Engineer: The target is a Glyoxalase/Bleomycin resistance protein/Dioxygenase superfamily protein from Mycobacteriaceae.

Target sequence: MSAADEGPAGAACWIDLGTPDPTPTVRFYEALFGWNVASPDSDGYRLATLEDHLVAAFGPAADPGAPYWTVYLHTDDAHTTARRIVDAGGSIVTAPAKVGDSGVAATAQDPNGATFALWQPTGHRGSWVSKRPGTLAGFELTVDDAAGIKRFWNAATGWTLDDSGSINCQGAVVGTWRPSALNVESTFSSPWLINLRAGNVSERMAHAITLGAIAIDPDRGILLDPAGTAFRLVT

Starting minibinder: MKFNKKREGENLVSTFEYEGLKVYVKVRADYLLGVYKIDITLTNKNGRQLTVPSDRDLSMELYDAVEEAVEEAVDFWEEFYGGR

Predicted structure:
């Protein structure tokens, strides 16, 4: 990923999926989007590419709540952001650490225990993310107002969740959010819902269903992959 | 600190106490990268955990690499949580 394609600080710039059984899940995303998923590295991490551009990764299950897509938020300083997360009431699961020469990653939890991650790229990365079908288009975050989650995100990342459902950071829209419905949060492993570009959403959704996905909210493009992991198709 | 090696697949693992924290070490050699890949998981008496991954040069003696990684992990713990 490059700085130009990573979006502003606070935007989603990377995703990966931890699963105890990656083979059928990898096959699903390869068939759906034409991703090419590499053999595992020494940590079991498998990079996915689309036409030689990095789009996502798969790895071992991160915790008993897996599988879910983990969203990586772009930060200019992973260590400073990690400290802000803790000061704001979150926690750090994996401390900021170098990932080869590509950047620094950390894994964190919001005050409700939902996992997200940080990515600090190197200043000289030349990787580009194409804006075509099969690429990350953002996320929707379900927010439980009673837990002070809006204050947490403001303190940790500088996000402002506005009344229109936009998440703003430093003058840019970095995502969307919705309030939790009183009856549905416990159904999903994570309040994070990734958006993947579909091109034609109806056609892509039909294809996903033939591959074993379940459309749980077809009007919003929300599906479960065959392992039960939620994702959203957008144009 | 005590480092009692056991094997879990390709990893050498050890569990011991250090400066009031429970330490779980997981280490393996990556000969292509030329490093020990070391994960230190610290747990306090209340069950709070922090994992600190690091790479250490394979030219280091294993015990020294692990000791350095544990000390670094404790420093991160102190910085983030301010105590044991």
């Amino acid at each position: 990923m490059s700085a130009a394609d990573e979006g502003p600080a606070g935007a989603a710039c990377w995703i990966d999926l931890g699963t105890p059984d990656p083979t059928p899940t990898v096959r699903f995303y390869e068939a759906l989007f034409g991703w090419n998923v590499a053999s595992p590295d020494s940590d079991g991490y498998r990079l996915a590419t689309l036409e030689d551009h990095l789009v996502a990764a798969f790895g071992p299950a991160a915790d008993p709540g897996a599988p879910y897509w983990t969203v990586y938020l772009h930060t200019d300083d992973a260590h400073t952001t990690a400290r802000r997360i803790v000061d704001a009431g979150g926690s750090i699961v994996t401390a900021p650490a170098k990932v080869g020469d590509s950047g620094v990653a950390a894994t964190a939890q919001d005050p409700n225990g939902a996992t997200f991650a940080l990515w600090q790229p190197t200043g000289h990365r030349g990787s580009w993310v194409s804006k075509r079908p099969g690429t990350l288009a953002g996320f929707e975050l379900t927010v439980d107002d009673a837990a002070g989650i809006k204050r947490f995100w403001n303190a940790a990342t500088g996000w402002t969740l506005d009344d229109s459902g936009s998440i703003n950071c430093q003058g840019a829209v970095v995502g969307t959010w919705r309030p939790s419905a009183l009856n549905v949060e416990s159904t999903f492993s994570s309040p994070w819902l990734i958006n993947l570009r579909a091109g034609n959403v109806s056609e892509r959704m039909a294809h996903a269903i033939t591959l074993g996905a379940i459309a749980i909210d077809p009007d919003r493009g929300i599906l479960l992959d065959p392992a039960g992991t939620a994702f959203r198709l957008v144009t | 600190m005590k480092f009692n090696k056991k094997r879990e697949g390709e990893n050498l693992v050890s569990t011991f106490e250090y400066e009031g924290l429970k330490v779980y070490v997981k280490v393996r050699a990556d000969y292509l990268l030329g490093v020990y890949k070391i994960d230190i998981t610290l747990t306090n008496k209340n069950g709070r955990q922090l994992t600190v991954p690091s790479d250490r040069d394979l030219s280091m003696e294993l015990y020294d690499a692990v000791e350095e990684a544990v000390e670094e992990a404790v420093d991160f713990w102190e910085e983030f949580y301010g105590g044991r």

All structures and binding outcomes here are computed predictions, not measurements.

The first step is Arg28→Glu/Pro53→Phe. What do those binder residues touch, and how does it fare?

Analyst: Arg28, on strand 3, hydrogen-bonds to target Ser42 and forms a salt bridge with target Asp43. Pro53, on strand 5, rests against target Thr94 and Ala97. The variant ranks far lower than the start, which remains our reference. No reliable complex is predicted. Charge repulsion from target Asp43 or crowding by the phenyl ring could be responsible.

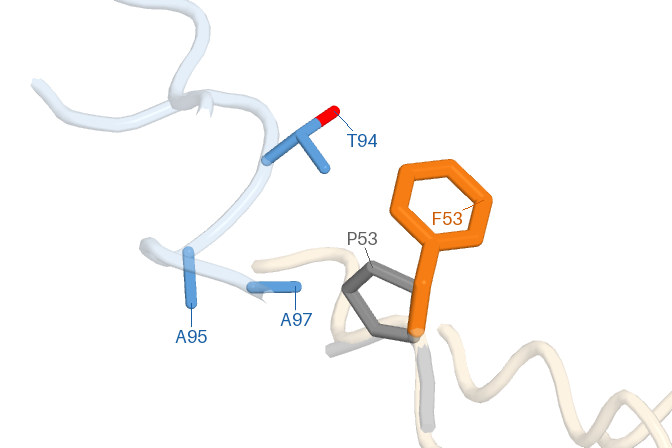
Pro53→Phe is overlaid on the reference pose near target Thr94, Ala95 and Ala97, with the old side chain gray, the new orange and target residues blue. Only one of the repeated predictions is pictured each time, with dashes for its possible hydrogen bonds; a bond that most other predictions lack is treated as absent in the text.

Engineer: What about Leu50→Ala/Glu79→Asn?

Analyst: Leu50, on strand 5, nestles against target Ile92 and Ala95. Glu79, on the binder's helix, hydrogen-bonds to target His79 and pairs with the charge of target Arg83. This ranks far lower, and its placement is uncertain. Both the lost hydrophobic bulk and the lost charge may matter.

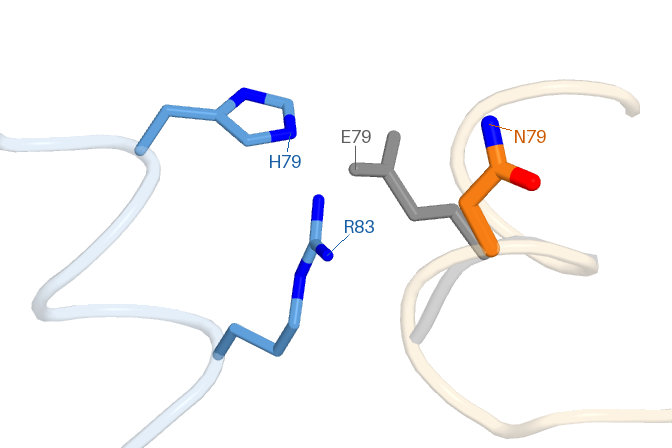
Glu79→Asn is overlaid on the reference pose beside target His79 and Arg83.

Engineer: And Arg28→Glu/Tyr36→Arg/Leu50→Val?

Analyst: Arg28 holds target Ser42 and Asp43, Leu50 meets target Ile92 and Ala95, and Tyr36, on strand 4, has no lasting target contact. The result ranks far lower, without a dependable binding geometry. Glutamate may repel target Asp43 and valine may be too short, but the effects cannot be separated.

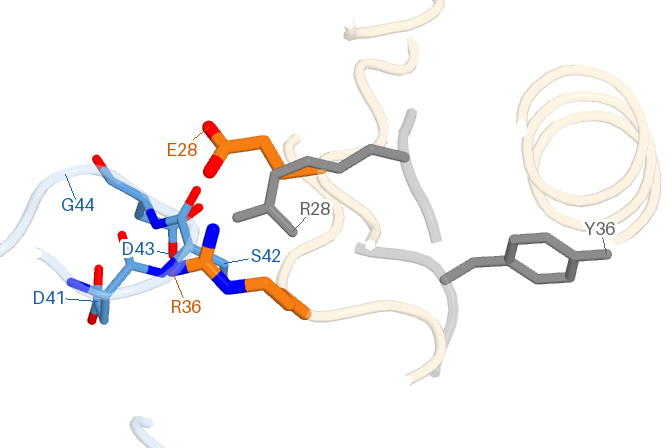
Arg28→Glu/Tyr36→Arg is overlaid on the reference pose near target Asp41, Ser42, Asp43 and Gly44.

Engineer: How does Leu50→Trp/Pro53→Phe do?

Analyst: Both original residues lie along the target's Ile92 to Ala97 stretch. With aromatics in their place, the design ranks far lower. The prediction settles on no clear arrangement, perhaps because large rings keep the binder's strand from lying close to the target's.

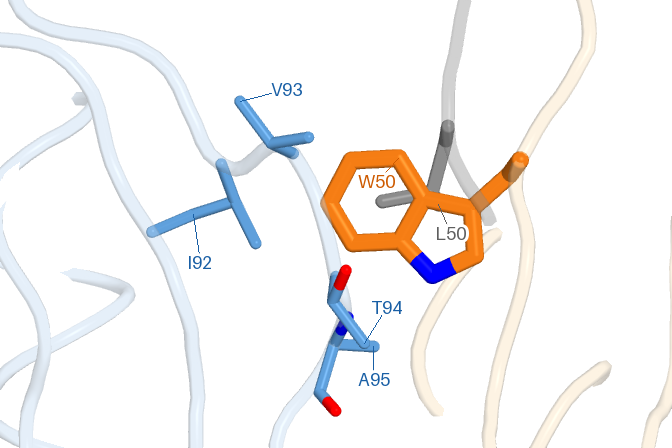
Leu50→Trp appears with target Ile92, Val93, Thr94 and Ala95.

Engineer: Next is Arg28→Gln/Tyr81→Phe.

Analyst: Arg28 pairs with target Asp43. Tyr81, on the helix, leans on target Val86 and hydrogen-bonds to the backbone of target Ile92. This step ranks far lower, leaving no trustworthy contacts to inspect. Glutamine lacks the charge and phenylalanine the hydroxyl, so either missing polar interaction could explain it.

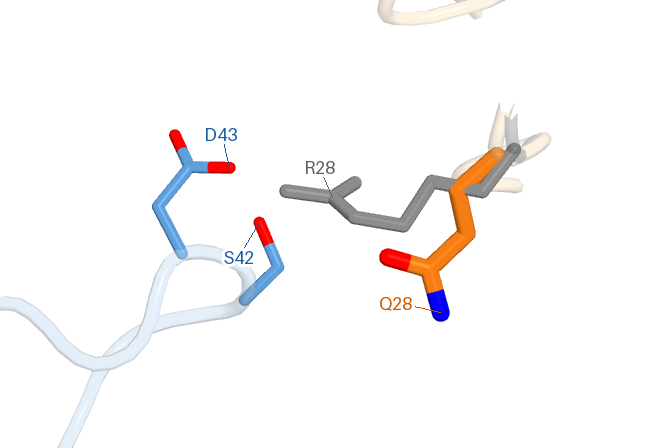
Arg28→Gln is overlaid on the reference pose beside target Ser42 and Asp43.

Engineer: What happens with Lys37→Tyr/Glu79→Asn/Tyr81→Val?

Analyst: Lys37, on strand 4, grazes target Asp43. Glu79 engages target His79 and Arg83, and Tyr81 target Val86 and Ile92. The variant ranks lower. Tyr37 and Val81 make no consistent contact, Asn79 only brushes target Arg83, and binder Phe76 loses its packing against target His79. The shorter helix residues probably loosen the modelled grip on the target's helix.

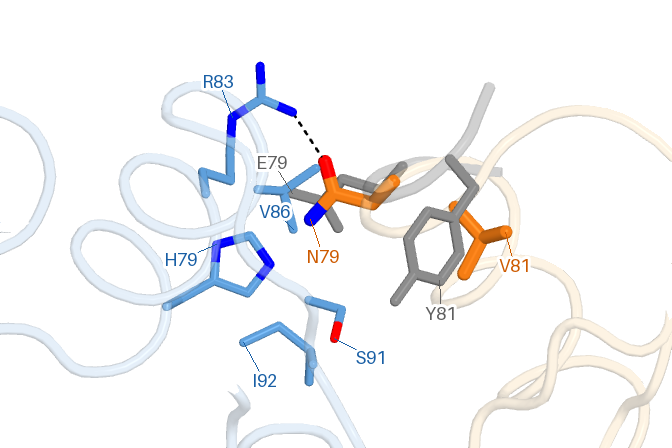
Glu79→Asn/Tyr81→Val appears with target His79, Arg83, Val86 and Ile92.

Engineer: And Lys5→Phe/Arg7→Lys?

Analyst: Lys5 sits in a loop and Arg7 on strand 1, neither in regular contact with the target. This ranks higher and becomes the reference. The new residues do not engage the target either, so contacts don't explain the gain.

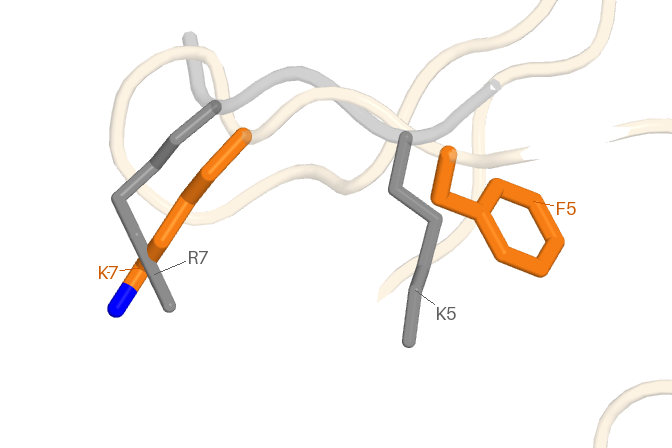
Lys5→Phe/Arg7→Lys is shown, with no target residue close enough to draw.

Engineer: What does Lys2→Glu/Phe76→Leu do?

Analyst: Lys2 is a loop residue off the interface, while Phe76, on the helix, presses against target His79 and Ala95. The design ranks higher, and both swaps join the reference. Glu2 stays off the interface, and Leu76 only skims those two target residues. The ring therefore seems dispensable, though the source of the gain is unclear.

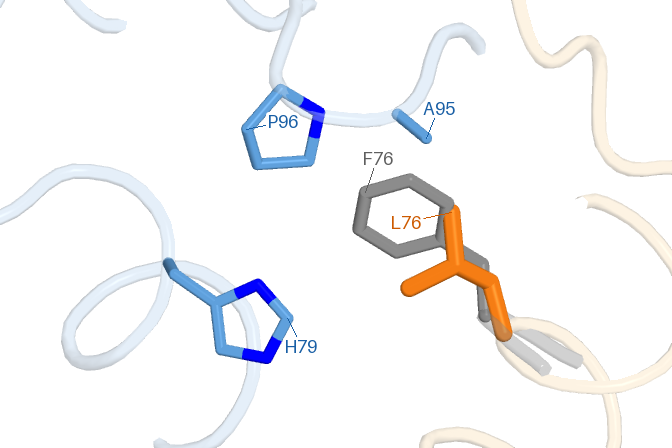
Phe76→Leu appears with target His79, Ala95 and Pro96.

Engineer: How about Glu79→Asp/Tyr81→Arg?

Analyst: Glu79 still bonds with target His79 and Arg83, and Tyr81 spans target Val86 and Ile92. The pair ranks far lower, with no convincing docked structure. Aspartate keeps the charge but may lack the reach, and arginine is probably a poor substitute for a ring lying on valine.

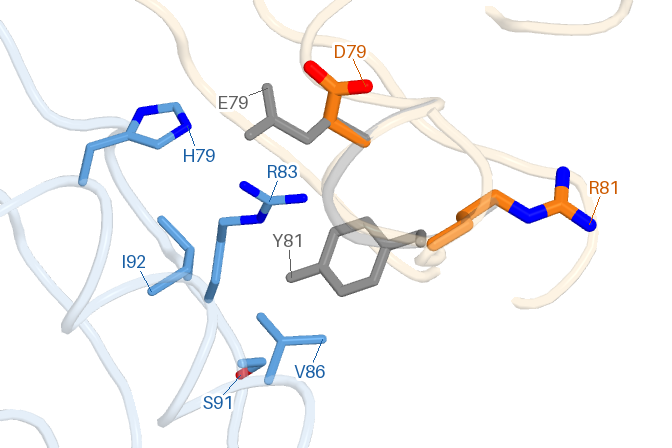
Glu79→Asp/Tyr81→Arg is overlaid on the reference pose near target His79, Arg83, Val86 and Ile92.

Engineer: And Pro53→Asn/Phe80→Met?

Analyst: Pro53 contacts target Thr94 and Ala97. Phe80, on the helix, sits among target His79, Ala82, Arg83, Val86 and Pro96. This ranks far lower, and where the binder sits is unresolved. Both swaps trade a rigid ring for a more flexible side chain, which may fit these surfaces less snugly.

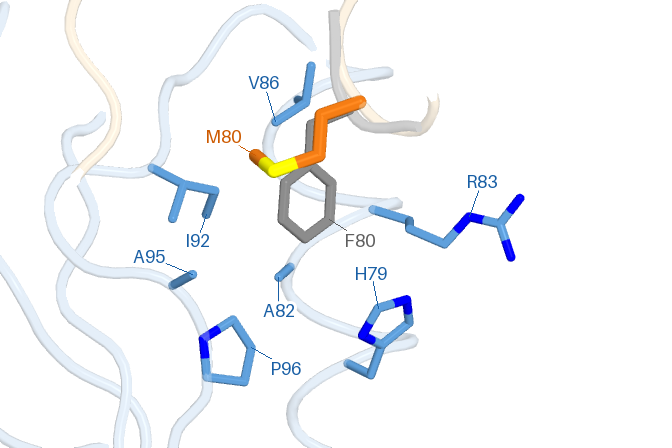
Phe80→Met is overlaid on the reference pose among target His79, Ala82, Arg83, Val86 and Pro96.

Engineer: What comes of Arg28→Pro/Glu79→Ile?

Analyst: Arg28 and Glu79 form salt bridges with target Asp43 and Arg83, respectively. Without them, the design ranks far lower and has no reliable placement. Neither replacement can pair with a charge, and proline, lacking a backbone amide hydrogen, may also disrupt strand 3.

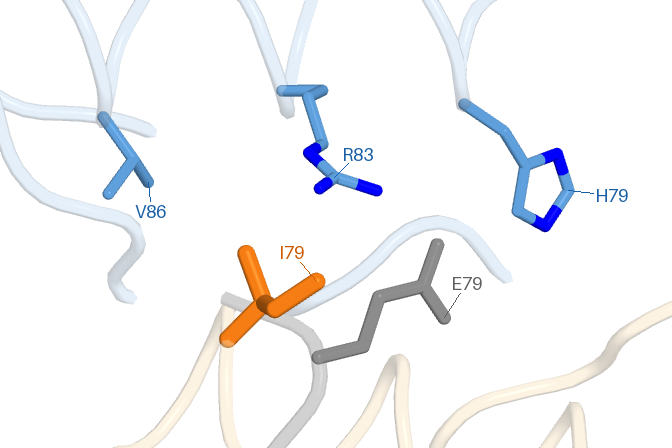
Glu79→Ile appears with target His79, Arg83 and Val86.

Engineer: Next is Leu50→Ile/Thr51→Tyr.

Analyst: Leu50 lies against target Ile92 and Ala95, while Thr51 joins strand 5 to target Val93 and Ala95 through backbone hydrogen bonds. The variant ranks lower. Those contacts survive and Tyr51 adds packing against target Thr94, but binder Arg28 and Phe80 lose packing against target Ser42 and His79, respectively. The altered shapes may shift the binder, so a new local contact need not help overall.

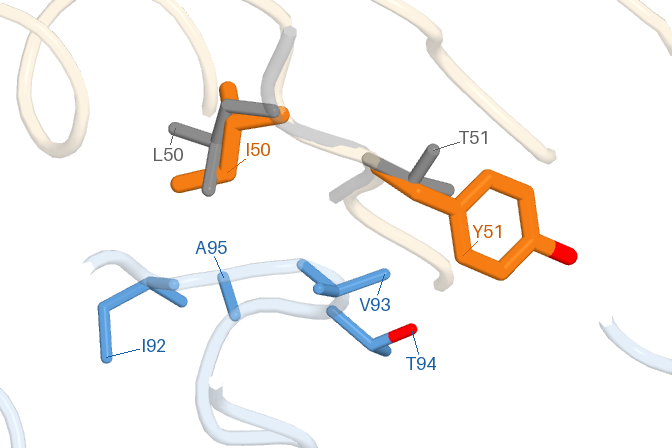
Leu50→Ile/Thr51→Tyr appears with target Ile92, Val93, Thr94 and Ala95.

Engineer: What about Lys7→Glu/Ala29→Glu/Thr51→Val?

Analyst: Lys7 and Ala29, on strands 1 and 3, have no persistent target partners, and Thr51 makes those backbone bonds. This ranks higher and is the new reference. Neither glutamate engages the target, Val51 keeps the backbone bonds, and binder Phe80 loses its packing against target His79. Valine's preference for strands or the added negative charge might help, but the contacts show no clear cause.

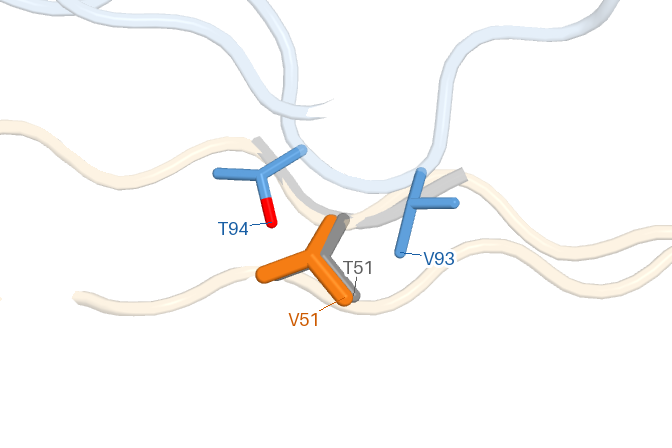
Thr51→Val appears with target Val93 and Thr94.

Engineer: And Arg28→Tyr/Gln49→Tyr/Glu79→Asn?

Analyst: Arg28 and Glu79 pair with target Asp43 and Arg83, and Gln49, on strand 5, grazes target Ile92. The combination ranks lower. Tyr28 hydrogen-bonds to target Asp43, Tyr49 meets target Val93, and binder Phe80 gains contact with target Val86, while Asn79 hardly reaches target Arg83. These additions apparently fail to make up for the salt bridges.

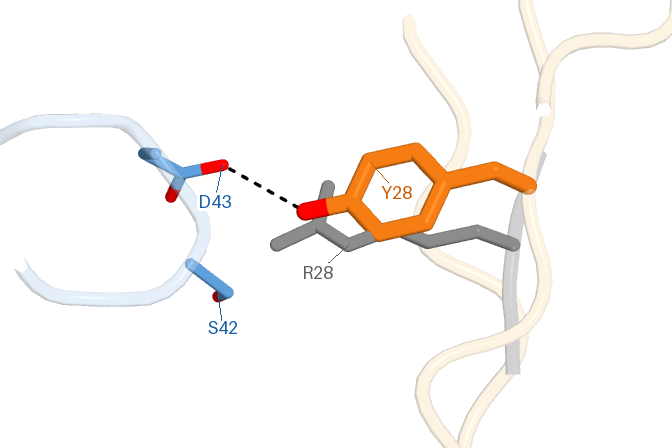
Arg28→Tyr appears with target Ser42 and Asp43.

Engineer: How does Glu79→Arg/Tyr81→Met fare?

Analyst: Glu79 engages target His79 and Arg83, and Tyr81 target Val86 and Ile92. This step ranks far lower. Arg79 still touches target His79 and has a backbone hydrogen bond to target Arg83, but no salt bridge. Met81 merely brushes target Ile92, and binder Val52 loses its packing against target Ala95. Like charges side by side and the missing tyrosine are both plausible causes.

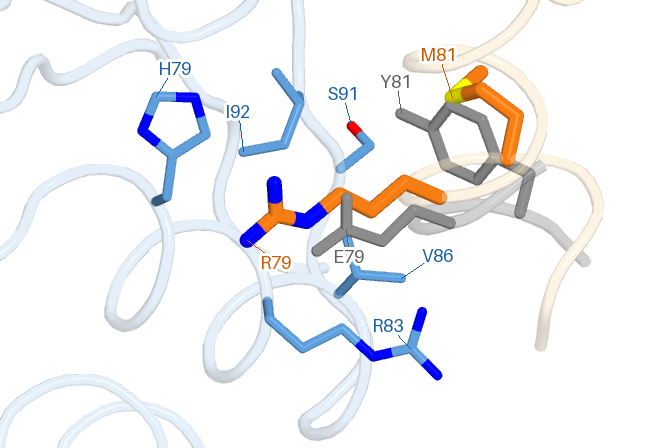
Glu79→Arg/Tyr81→Met appears with target His79, Arg83, Val86 and Ile92.

Engineer: What about Gln49→Glu/Val51→Thr?

Analyst: Gln49 lightly touches target Ile92, and Val51 bonds through its backbone to target Val93 and Ala95. The variant ranks about level, so the reference stays. The new residues keep those contacts, and binder Phe80 regains target His79. Threonine and valine, both small and beta-branched, seem similarly suitable here, unless Glu49 masks a difference.

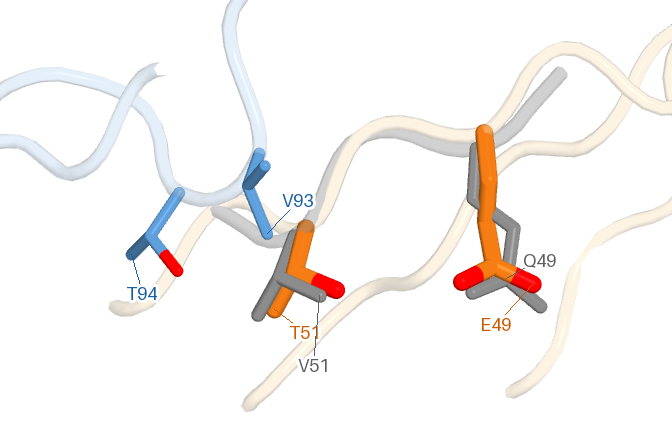
Gln49→Glu/Val51→Thr appears with target Val93 and Thr94.

Engineer: Which design comes out best overall?

Analyst: The one carrying Lys2→Glu/Lys5→Phe/Arg7→Glu/Ala29→Glu/Thr51→Val/Phe76→Leu. It ranks far higher than the start, and its interface is predicted with confidence.

Final sequence: MEFNFKEEGENLVSTFEYEGLKVYVKVREDYLLGVYKIDITLTNKNGRQLVVPSDRDLSMELYDAVEEAVEEAVDLWEEFYGGR

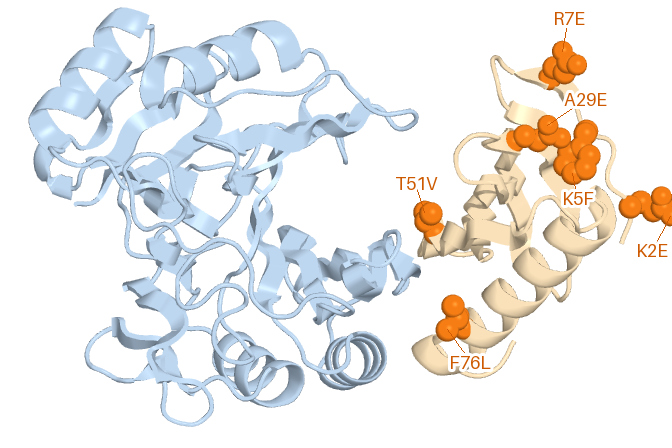
The whole final complex has the target in pale blue and the binder in pale orange, with side chains that differ from the start as orange spheres.

Engineer: So what does this target want from a binder?

Analyst: The predictions favor a strand whose backbone pairs with target Val93 and Ala95, with valine or threonine at binder position 51. Around it, the nonpolar Leu50, Val52 and Pro53 cover the target's Ile92 to Ala97 stretch. On the binder's helix, they favor a long acidic side chain, Glu79, for target His79 and Arg83, and an aromatic Phe80 against target Ala82, Arg83 and Pro96. Binder Tyr81 offers a ring to target Val86 and a hydrogen bond to the backbone of target Ile92. Binder Arg28 supplies hydrogen bonding and positive charge to the target's Ser42 and Asp43 loop.

They disfavor designs that remove or reverse those salt-bridging charges, put large aromatics at binder positions 50, 51 or 53, shorten Leu50 or Glu79, or replace Pro53, Phe80 or Tyr81. Because every step combines swaps, each individual preference is an inference. The designs that rank higher keep those side chains and vary positions 51 and 76 or residues off the interface.